The target was a CarD family transcriptional regulator from Anaerovibrio.

Target sequence: MLQIGDKVVYPMHGAGEIAGIEEYDVMGQGKMKSYYVMRLPIGDVKIMLPTDNIEGIGLRQISPPEKLKEIEEVLQGPPVKTAGSWNKRFHANLARLKTGDILEVAAVARNLALQGREKKISSGEQRLLDTAKQILLSEMVYVLDGTIESAEKWLEKMLER

Starting minibinder sequence: RRPRRGYVQRFPASARDMSLDDLLREIKRRVEAGVEPDDQPEDGQVIVRLSDDTLAALLRSRQ

Co-folded model of the target and the binder:
């Protein structure tokens, strides 16, 4: 039960706003199906979410302003070291992103950013870092009530430590 | 009244585990290869819509 103006997070895709409800004959059979239209803050990209299966999609609300301190503590704190082979660490990071939990996303961004300071990370790890940043930034635009540019500056400052 | 659709692409439900960048990269690949999306029934699919301007920018950008 989403309303226009609701700010939501879709795991792996990031945060956005419900911009409307639209109907489409997506099967070409003259039967209209209803969709929420979720607008992302990055570009003019819209994701269509069926109104009749919203629970299965796994949406959550964006973080409240009170969560900001916890997010900042993770971004500036010590990395959570994951033991094991490169493959185990890579898949652990990917699993963290898939939870959609903002603190897990922040932890992945922190871990990989610090790792990249010490030595070159793999292209796969760079893609995970970029994904974690994109997801986090998309939500922080709303949490900080700013622009993508101001969220990017905020994140750069957080990860400097 | 239905607005202009822009460019619409459909993905299986498993695509919810793909990042936004991965989805956009696949959309670019499909357009460049001339591969049209399948008109299969909508059942749990991830649907992405791009404006004409965003699609043009995507085609000009890096993958």
């Amino acid at each position: 039960m989403l309303q226009i103006g609701d700010k939501v997070v879709y795991p792996m895709h990031g945060a956005g706003e419900i911009a409307g409800i639209e109907e489409y004959d997506v099967m070409g059979q003259g039967k209209m199906k209803s969709y929420y239209v979720m607008r992302l803050p990055i570009g003019d990209v819209k994701i269509m979410l069926p109104t009749d299966n919203i629970e299965g999609i796994g949406l959550r609300q964006i973080s409240p302003p009170e969560k900001l301190k916890e997010i900042e503590e993770v971004l500036q704190g010590p990395p959570v070291k994951t033991a094991g082979s490169w493959n185990k660490r890579f898949h652990a990071n990917l699993a963290r992103l898939k939870t959609g939990d903002i603190l897990e996303v922040a932890a992945v961004a922190r871990n990989l950013a610090l790792q990249g300071r010490e030595k070159k990370i793999s292209s796969g790890e760079q893609r995970l870092l970029d994904t974690a940043k994109q997801i986090l930034l998309s939500e922080m635009v709303y949490v900080l009530d700013g622009t993508i540019e101001s969220a990017e500056k905020w994140l750069e400052k957080m990860l400097e430590r | 009244r239905r607005p202009r659709r822009g460019y619409v692409q459909r993905f299986p439900a498993s695509a919810r585990d793909m990042s936004l960048d991965d989805l956009l990269r696949e959309i670019k690949r499909r357009v460049e290869a001339g591969v049209e999306p399948d008109d299969q029934p909508e059942d749990g699919q991830v649907i992405v819509r791009l404006s004409d301007d965003t699609l043009a920018a995507l085609l000009r950008s890096r993958q």

Every structure and outcome described here was computed, not measured in an assay.

In trial 1, following p.Gly6Trp and p.Gly44Ala, the target was predicted to be bound better than by the starting design. Neither glycine had made a steady contact. Trp6, in the binder's first strand, now grazed target Lys46, and Ala44, in a loop, grazed target Met27, while binder Ala15 and Arg16 lost contacts. Such light touches hardly explained the gain, although replacing flexible glycines may have steadied the binder. Both edits were carried forward.

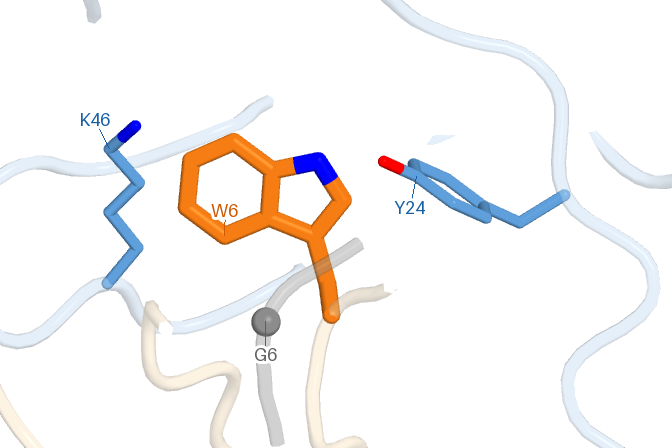
The p.Gly6Trp site with target Tyr24 and Lys46, showing the old side chain in gray, the new in orange and target residues in blue. In every panel, a dashed line is a polar contact in that particular model; the discussion ignores those that don't recur across predictions.

The p.Val8Arg and p.Asp21Leu variant of trial 2, set against the best design so far, was a stronger predicted binder. In the first strand, Val8 had only brushed target Val26 and Met48, whereas the longer arginine lay against target Tyr24. In the second helix, Asp21 had lacked a steady partner, but leucine packed against target Asp130, and a possible repulsion between acids was removed. Binder Leu20 also gained a backbone hydrogen bond to target Met12. Both edits were kept, though their contributions could not be separated.

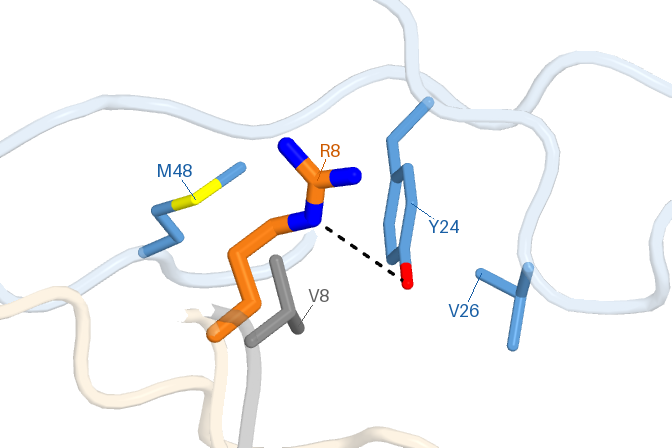
The p.Val8Arg site with target Tyr24, Val26 and Met48.

In trial 3, the predicted effect of p.Arg49Lys and p.Thr54Asn was weaker binding. Arg49, in the binder's second strand, had formed a salt bridge with target Glu22 and paired its backbone with target Lys46, despite their like charges. In the variant's altered pose, Lys49 paired with target Met48 instead. Position 54, in the third helix, exchanged a hydrogen bond to the backbone of target Asp44 for bonds to target Tyr24 and Tyr35. The new arrangement apparently fitted less well, and the edits were discarded.

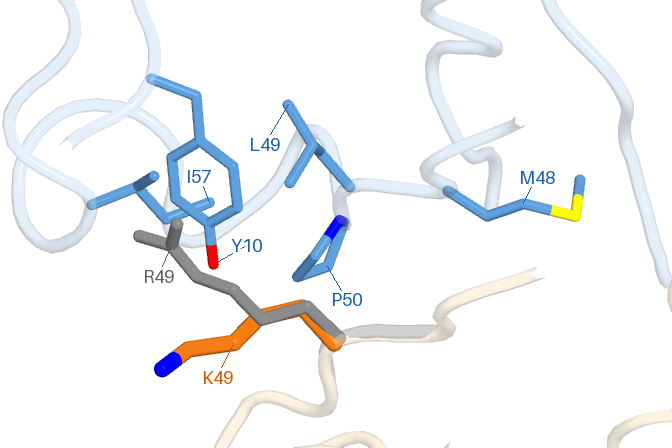
The p.Arg49Lys site with target Met48, Leu49 and Pro50, the old binder laid onto the new pose.

The predicted affinity conferred by p.Arg16Tyr and p.Met18Leu in trial 4 trailed that of the best design so far. Arg16, in the first helix, had rested on target Tyr10, and the backbone of loop residue Met18 had hydrogen-bonded to target His13. The binder now docked differently, with Tyr16 against target Arg39 and Lys46, and Leu18 just reaching that lysine. These contacts seemingly did not replace the old ones, and neither edit was retained.

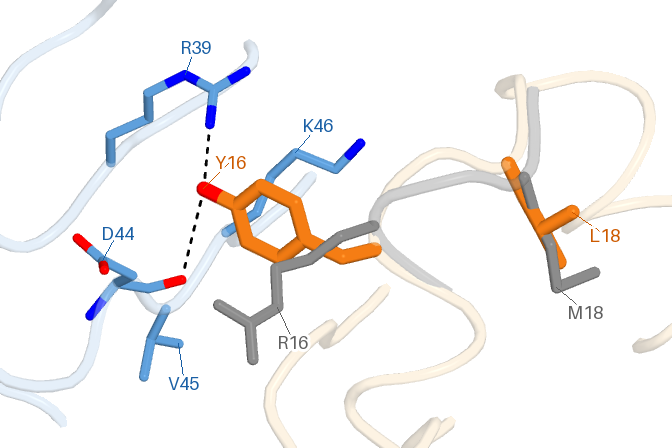
The p.Arg16Tyr and p.Met18Leu sites with target Arg39, Asp44 and Lys46, the old binder laid onto the new pose.

On the prediction for trial 5, p.Val46Ile and p.Gln63Trp would make binding essentially no different. Isoleucine, another branched side chain suited to the second strand, packed on target His13 as valine had, and terminal position 63 made no steady contact in either form. Binder Ala15 and Arg16 lost their contacts, with little apparent net cost. The best design so far was unchanged.

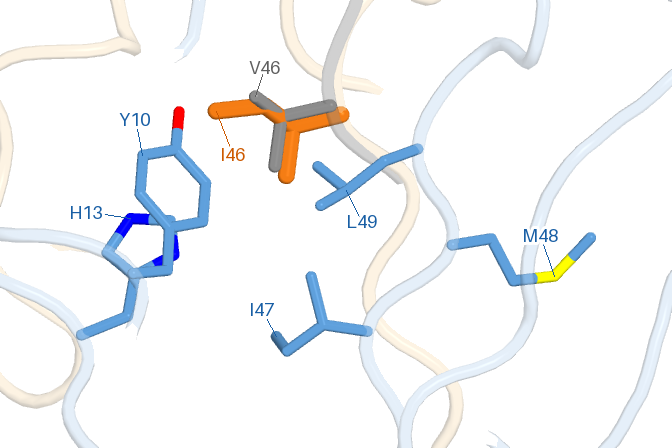
The p.Val46Ile site with target Tyr10, His13 and Leu49.

Following p.Ala44Leu and p.Gln45Asn in trial 6, the target was expected to be bound far worse than by the best design so far. Leu44 still packed on target Val26, but lost the backbone hydrogen bond that Ala44 had by then made with target Tyr35. At the start of the second strand, Gln45 had hydrogen-bonded to target Asn53, which the shorter asparagine only skimmed. Binder Val46 and Val48 also lost their packing, suggesting that the strand sat less snugly. The pair was rejected.

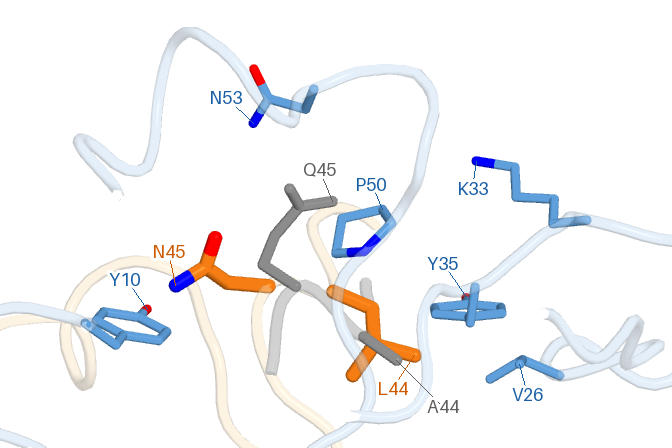
The p.Ala44Leu and p.Gln45Asn sites with target Val26, Tyr35 and Asn53.

The p.Ile47Glu and p.Arg49Trp variant of trial 7 was modelled as a weaker binder than the best design so far. Binder Ile47 had nestled among target Tyr24, Tyr35 and Met48. Glutamate hydrogen-bonded to Tyr24 but no longer packed on either ring. Trp49 gave up the salt bridge to target Glu22 and lay on target Tyr24 and Met48, while binder Arg8 lost its contact with Tyr24. The backbone pairing survived, so a charge in this hydrophobic patch or crowding by tryptophan may have been responsible. Neither edit was kept.

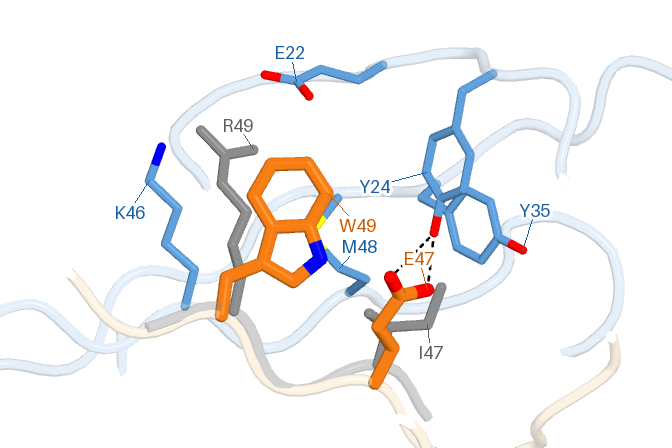
The p.Ile47Glu and p.Arg49Trp sites with target Glu22, Tyr24, Tyr35 and Met48.

In trial 8, the computed effect of p.Ser19Ile and p.Leu23His was much weaker binding. Ser19, just before the binder's second helix, had packed on target Thr131, and Leu23, within that helix, on target His13. No reliable pose emerged, so the new contacts were unknown. Isoleucine may have been too bulky, or histidine too polar, and both were dropped.

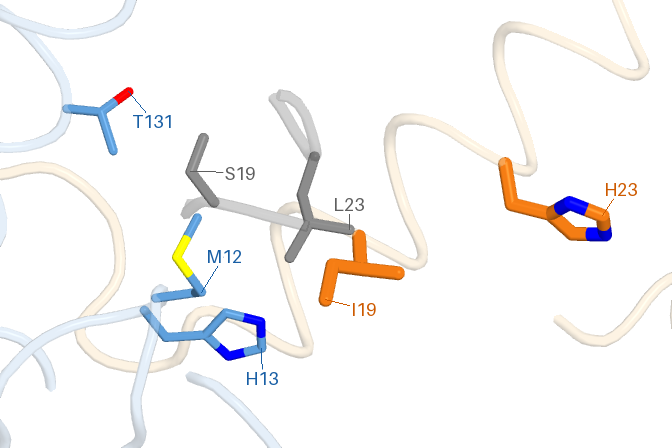
The p.Ser19Ile and p.Leu23His sites with target Met12, His13 and Thr131, the variant laid onto the earlier design's pose.

The computed affinity conferred by p.Gln45Pro in trial 9 fell far below that of the best design so far, and the binder could not be placed with confidence. Proline could not reproduce the hydrogen bond from Gln45 to target Asn53. Its ring also restricts the backbone and removes the amide hydrogen, which probably disturbed the second strand. Glutamine was retained.

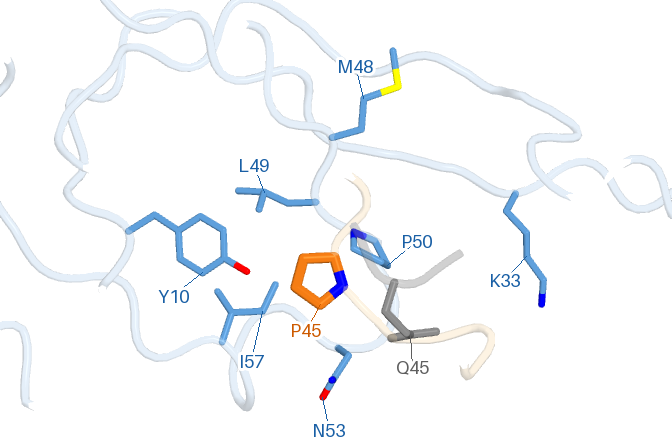
The p.Gln45Pro site with target Tyr10, Pro50 and Asn53.

On the prediction for trial 10, p.Leu21Arg would make binding much weaker. Arginine packed against target Asp130 as leucine had, but formed no salt bridge with it. Binder Arg25 lost its packing on target Arg127, and binder Ala44 and Val46 lost contacts farther away. Another positive charge near those two arginines plausibly unsettled the helix, so leucine stayed.

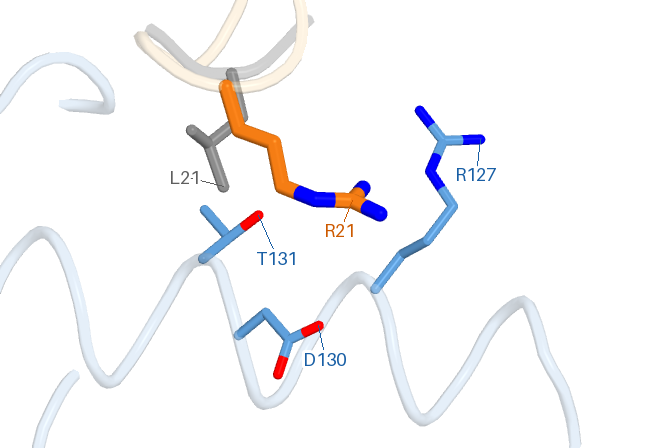
The p.Leu21Arg site with target Arg127, Asp130 and Thr131.

Following p.Arg16Tyr and p.Ile47Lys in trial 11, the target was predicted to be bound far worse than by the best design so far. Tyr16 kept the packing on target Tyr10 and added contacts with target Ile57 and Asn53. Lys47 still met target Tyr35 and Met48 but not Tyr24, and binder Arg8, Gln45 and Val46 each lost a contact. Charge again seemed ill suited to position 47, although Tyr16 had also appeared in an earlier weakened variant and could share the blame. Both edits were set aside.

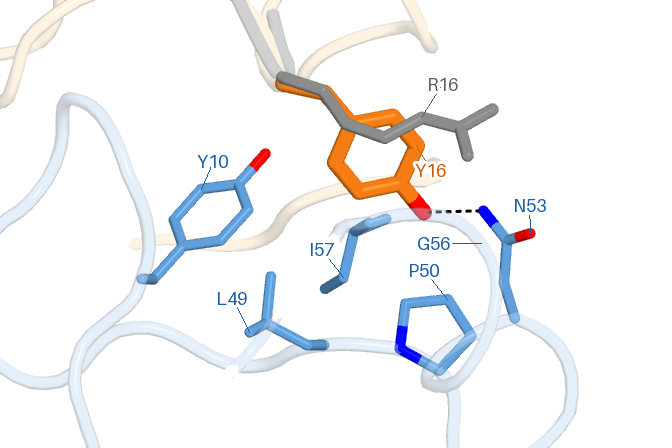
The p.Arg16Tyr site with target Tyr10, Asn53 and Ile57.

The p.Ala15Ser and p.Leu21Phe variant of trial 12 was a much weaker predicted binder than the best design so far. The pose changed: position 15, in the first helix, lost its backbone hydrogen bond to target His13, and Phe21 lay on target Tyr24 instead of Asp130. The ring may have been too large for the site leucine had filled, though serine could also have contributed. The variant was not taken further.

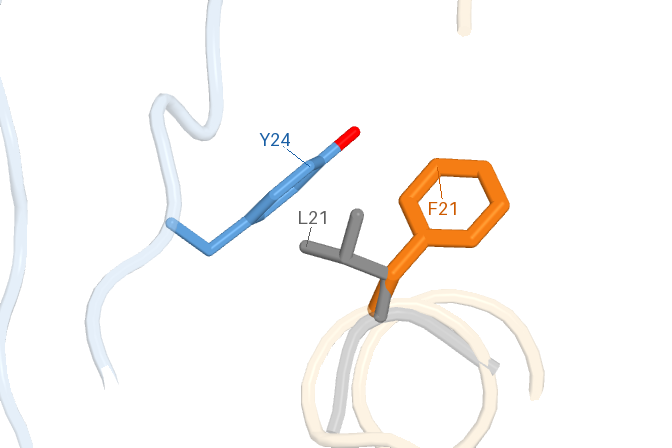
The p.Leu21Phe site with target Tyr24, the old binder laid onto the new pose.

In trial 13, p.Leu23Ala and p.Arg25Ala were expected to weaken binding greatly, and no dependable pose was found. In the second helix, Leu23 had packed on target His13, and Arg25 on target Arg127 despite their shared charge. Alanine presumably fell short of both partners, outweighing any relief from repulsion. The original residues were kept.

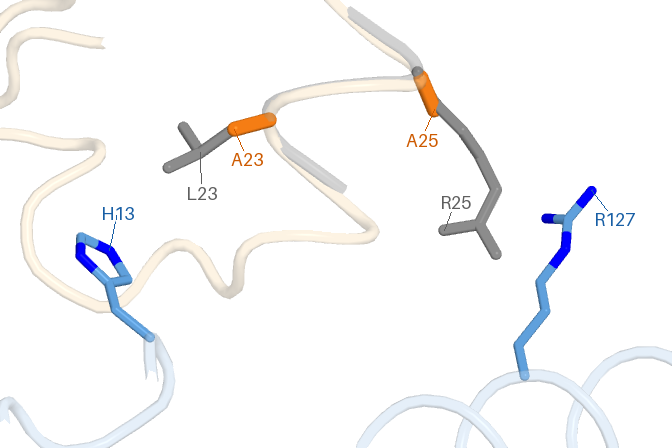
The p.Leu23Ala and p.Arg25Ala sites with target His13 and Arg127, the variant laid onto the earlier design's pose.

The expected affinity conferred by p.Leu20Arg and p.Val48Ala in trial 14 lagged far behind that of the best design so far. Binder Leu20 had packed on target Leu40 and Gln134, and binder Val48 on target Ile47. The variant's placement was uncertain, but adding charge at one hydrophobic contact while trimming another probably undermined helix and strand together. Both edits were rejected.

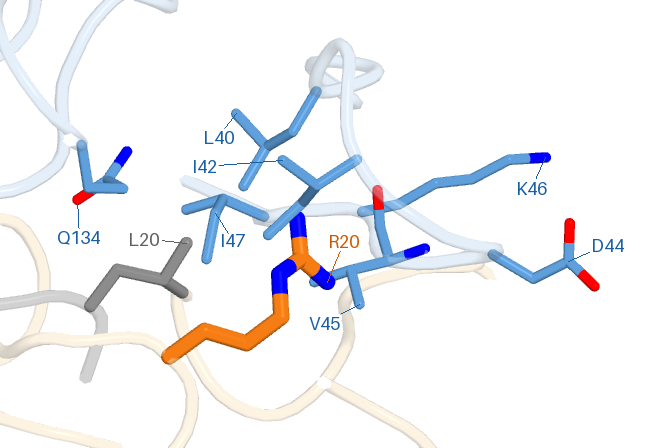
The p.Leu20Arg site with target Leu40, Ile42 and Gln134, the variant laid onto the earlier design's pose.

On the prediction for trial 15, p.Ile47Asn and p.Arg49Lys would make binding far weaker, and the pose was unreliable. Small, polar asparagine seemed a poor substitute for isoleucine against target Tyr24, Tyr35 and Met48, while lysine preserved the positive charge that had sat beside target Lys46. Neither edit was adopted.

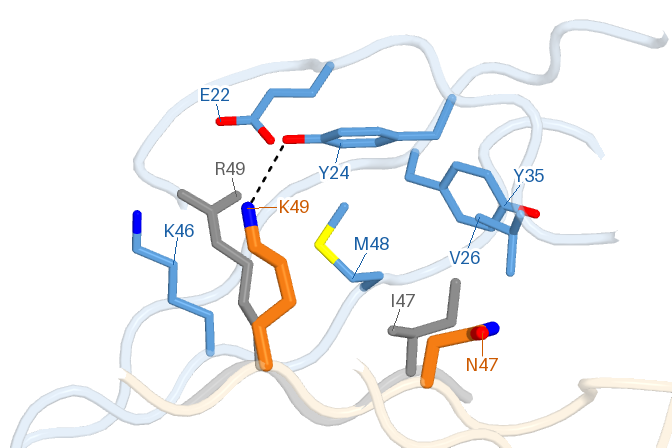
The p.Ile47Asn and p.Arg49Lys sites with target Tyr24, Tyr35, Lys46 and Met48.

Following p.Arg49Glu in trial 16, the target was predicted to be bound better than by the best design so far. Glutamate preserved the backbone pairing with target Lys46 and replaced the like-charge encounter with a salt bridge, which neither lysine nor tryptophan could have offered. Position 49 relinquished target Glu22, but binder Arg8 formed a salt bridge there and also packed on target Met48. Better charge matching probably explained the gain, and the edit was kept.

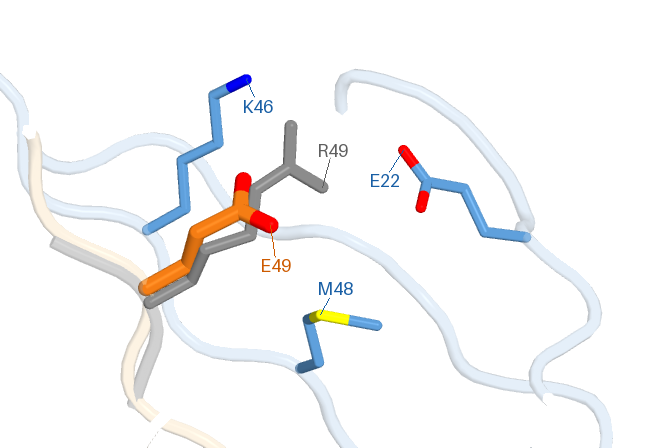
The p.Arg49Glu site with target Glu22, Lys46 and Met48.

The best design overall combined p.Gly6Trp, p.Val8Arg, p.Asp21Leu, p.Gly44Ala and p.Arg49Glu. It had a confidently modelled interface and was predicted to bind far better than the starting design.

Final sequence: RRPRRWYRQRFPASARDMSLLDLLREIKRRVEAGVEPDDQPEDAQVIVELSDDTLAALLRSRQ

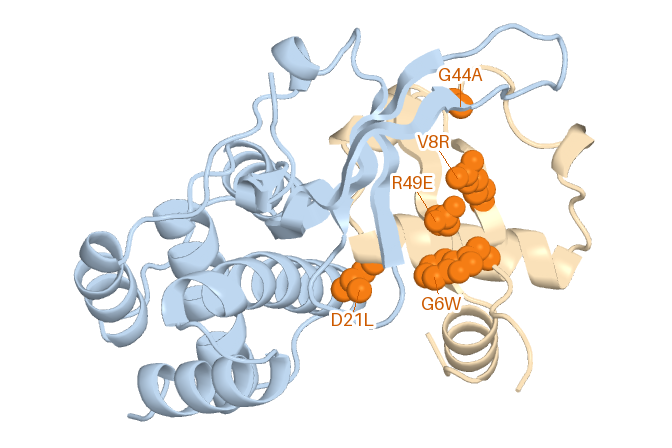
The final complex, with the target in pale blue, the binder in pale orange and side chains differing from the start as orange spheres.

For this target, the predictions favored a binder strand paired with the backbone from target Asp44 to Met48. That strand was best served by glutamine at 45 reaching target Asn53, branched hydrophobic residues at 46 to 48, and glutamate at 49 facing target Lys46. Alongside it, the favored design had alanine at 44, tryptophan at 6, and arginine at 8 meeting target Glu22 and Tyr24. In the second helix, the predictions favored leucines at 20, 21 and 23, against target Leu40, Asp130 and His13 respectively.

They argued most directly against proline at 45 and arginine at 21, each tested alone. On the less certain evidence of paired edits, they also disfavored polar or charged residues at 20, 23 and 47, aromatic rings at 16 and 21, and shortened side chains at 23, 45 and 48.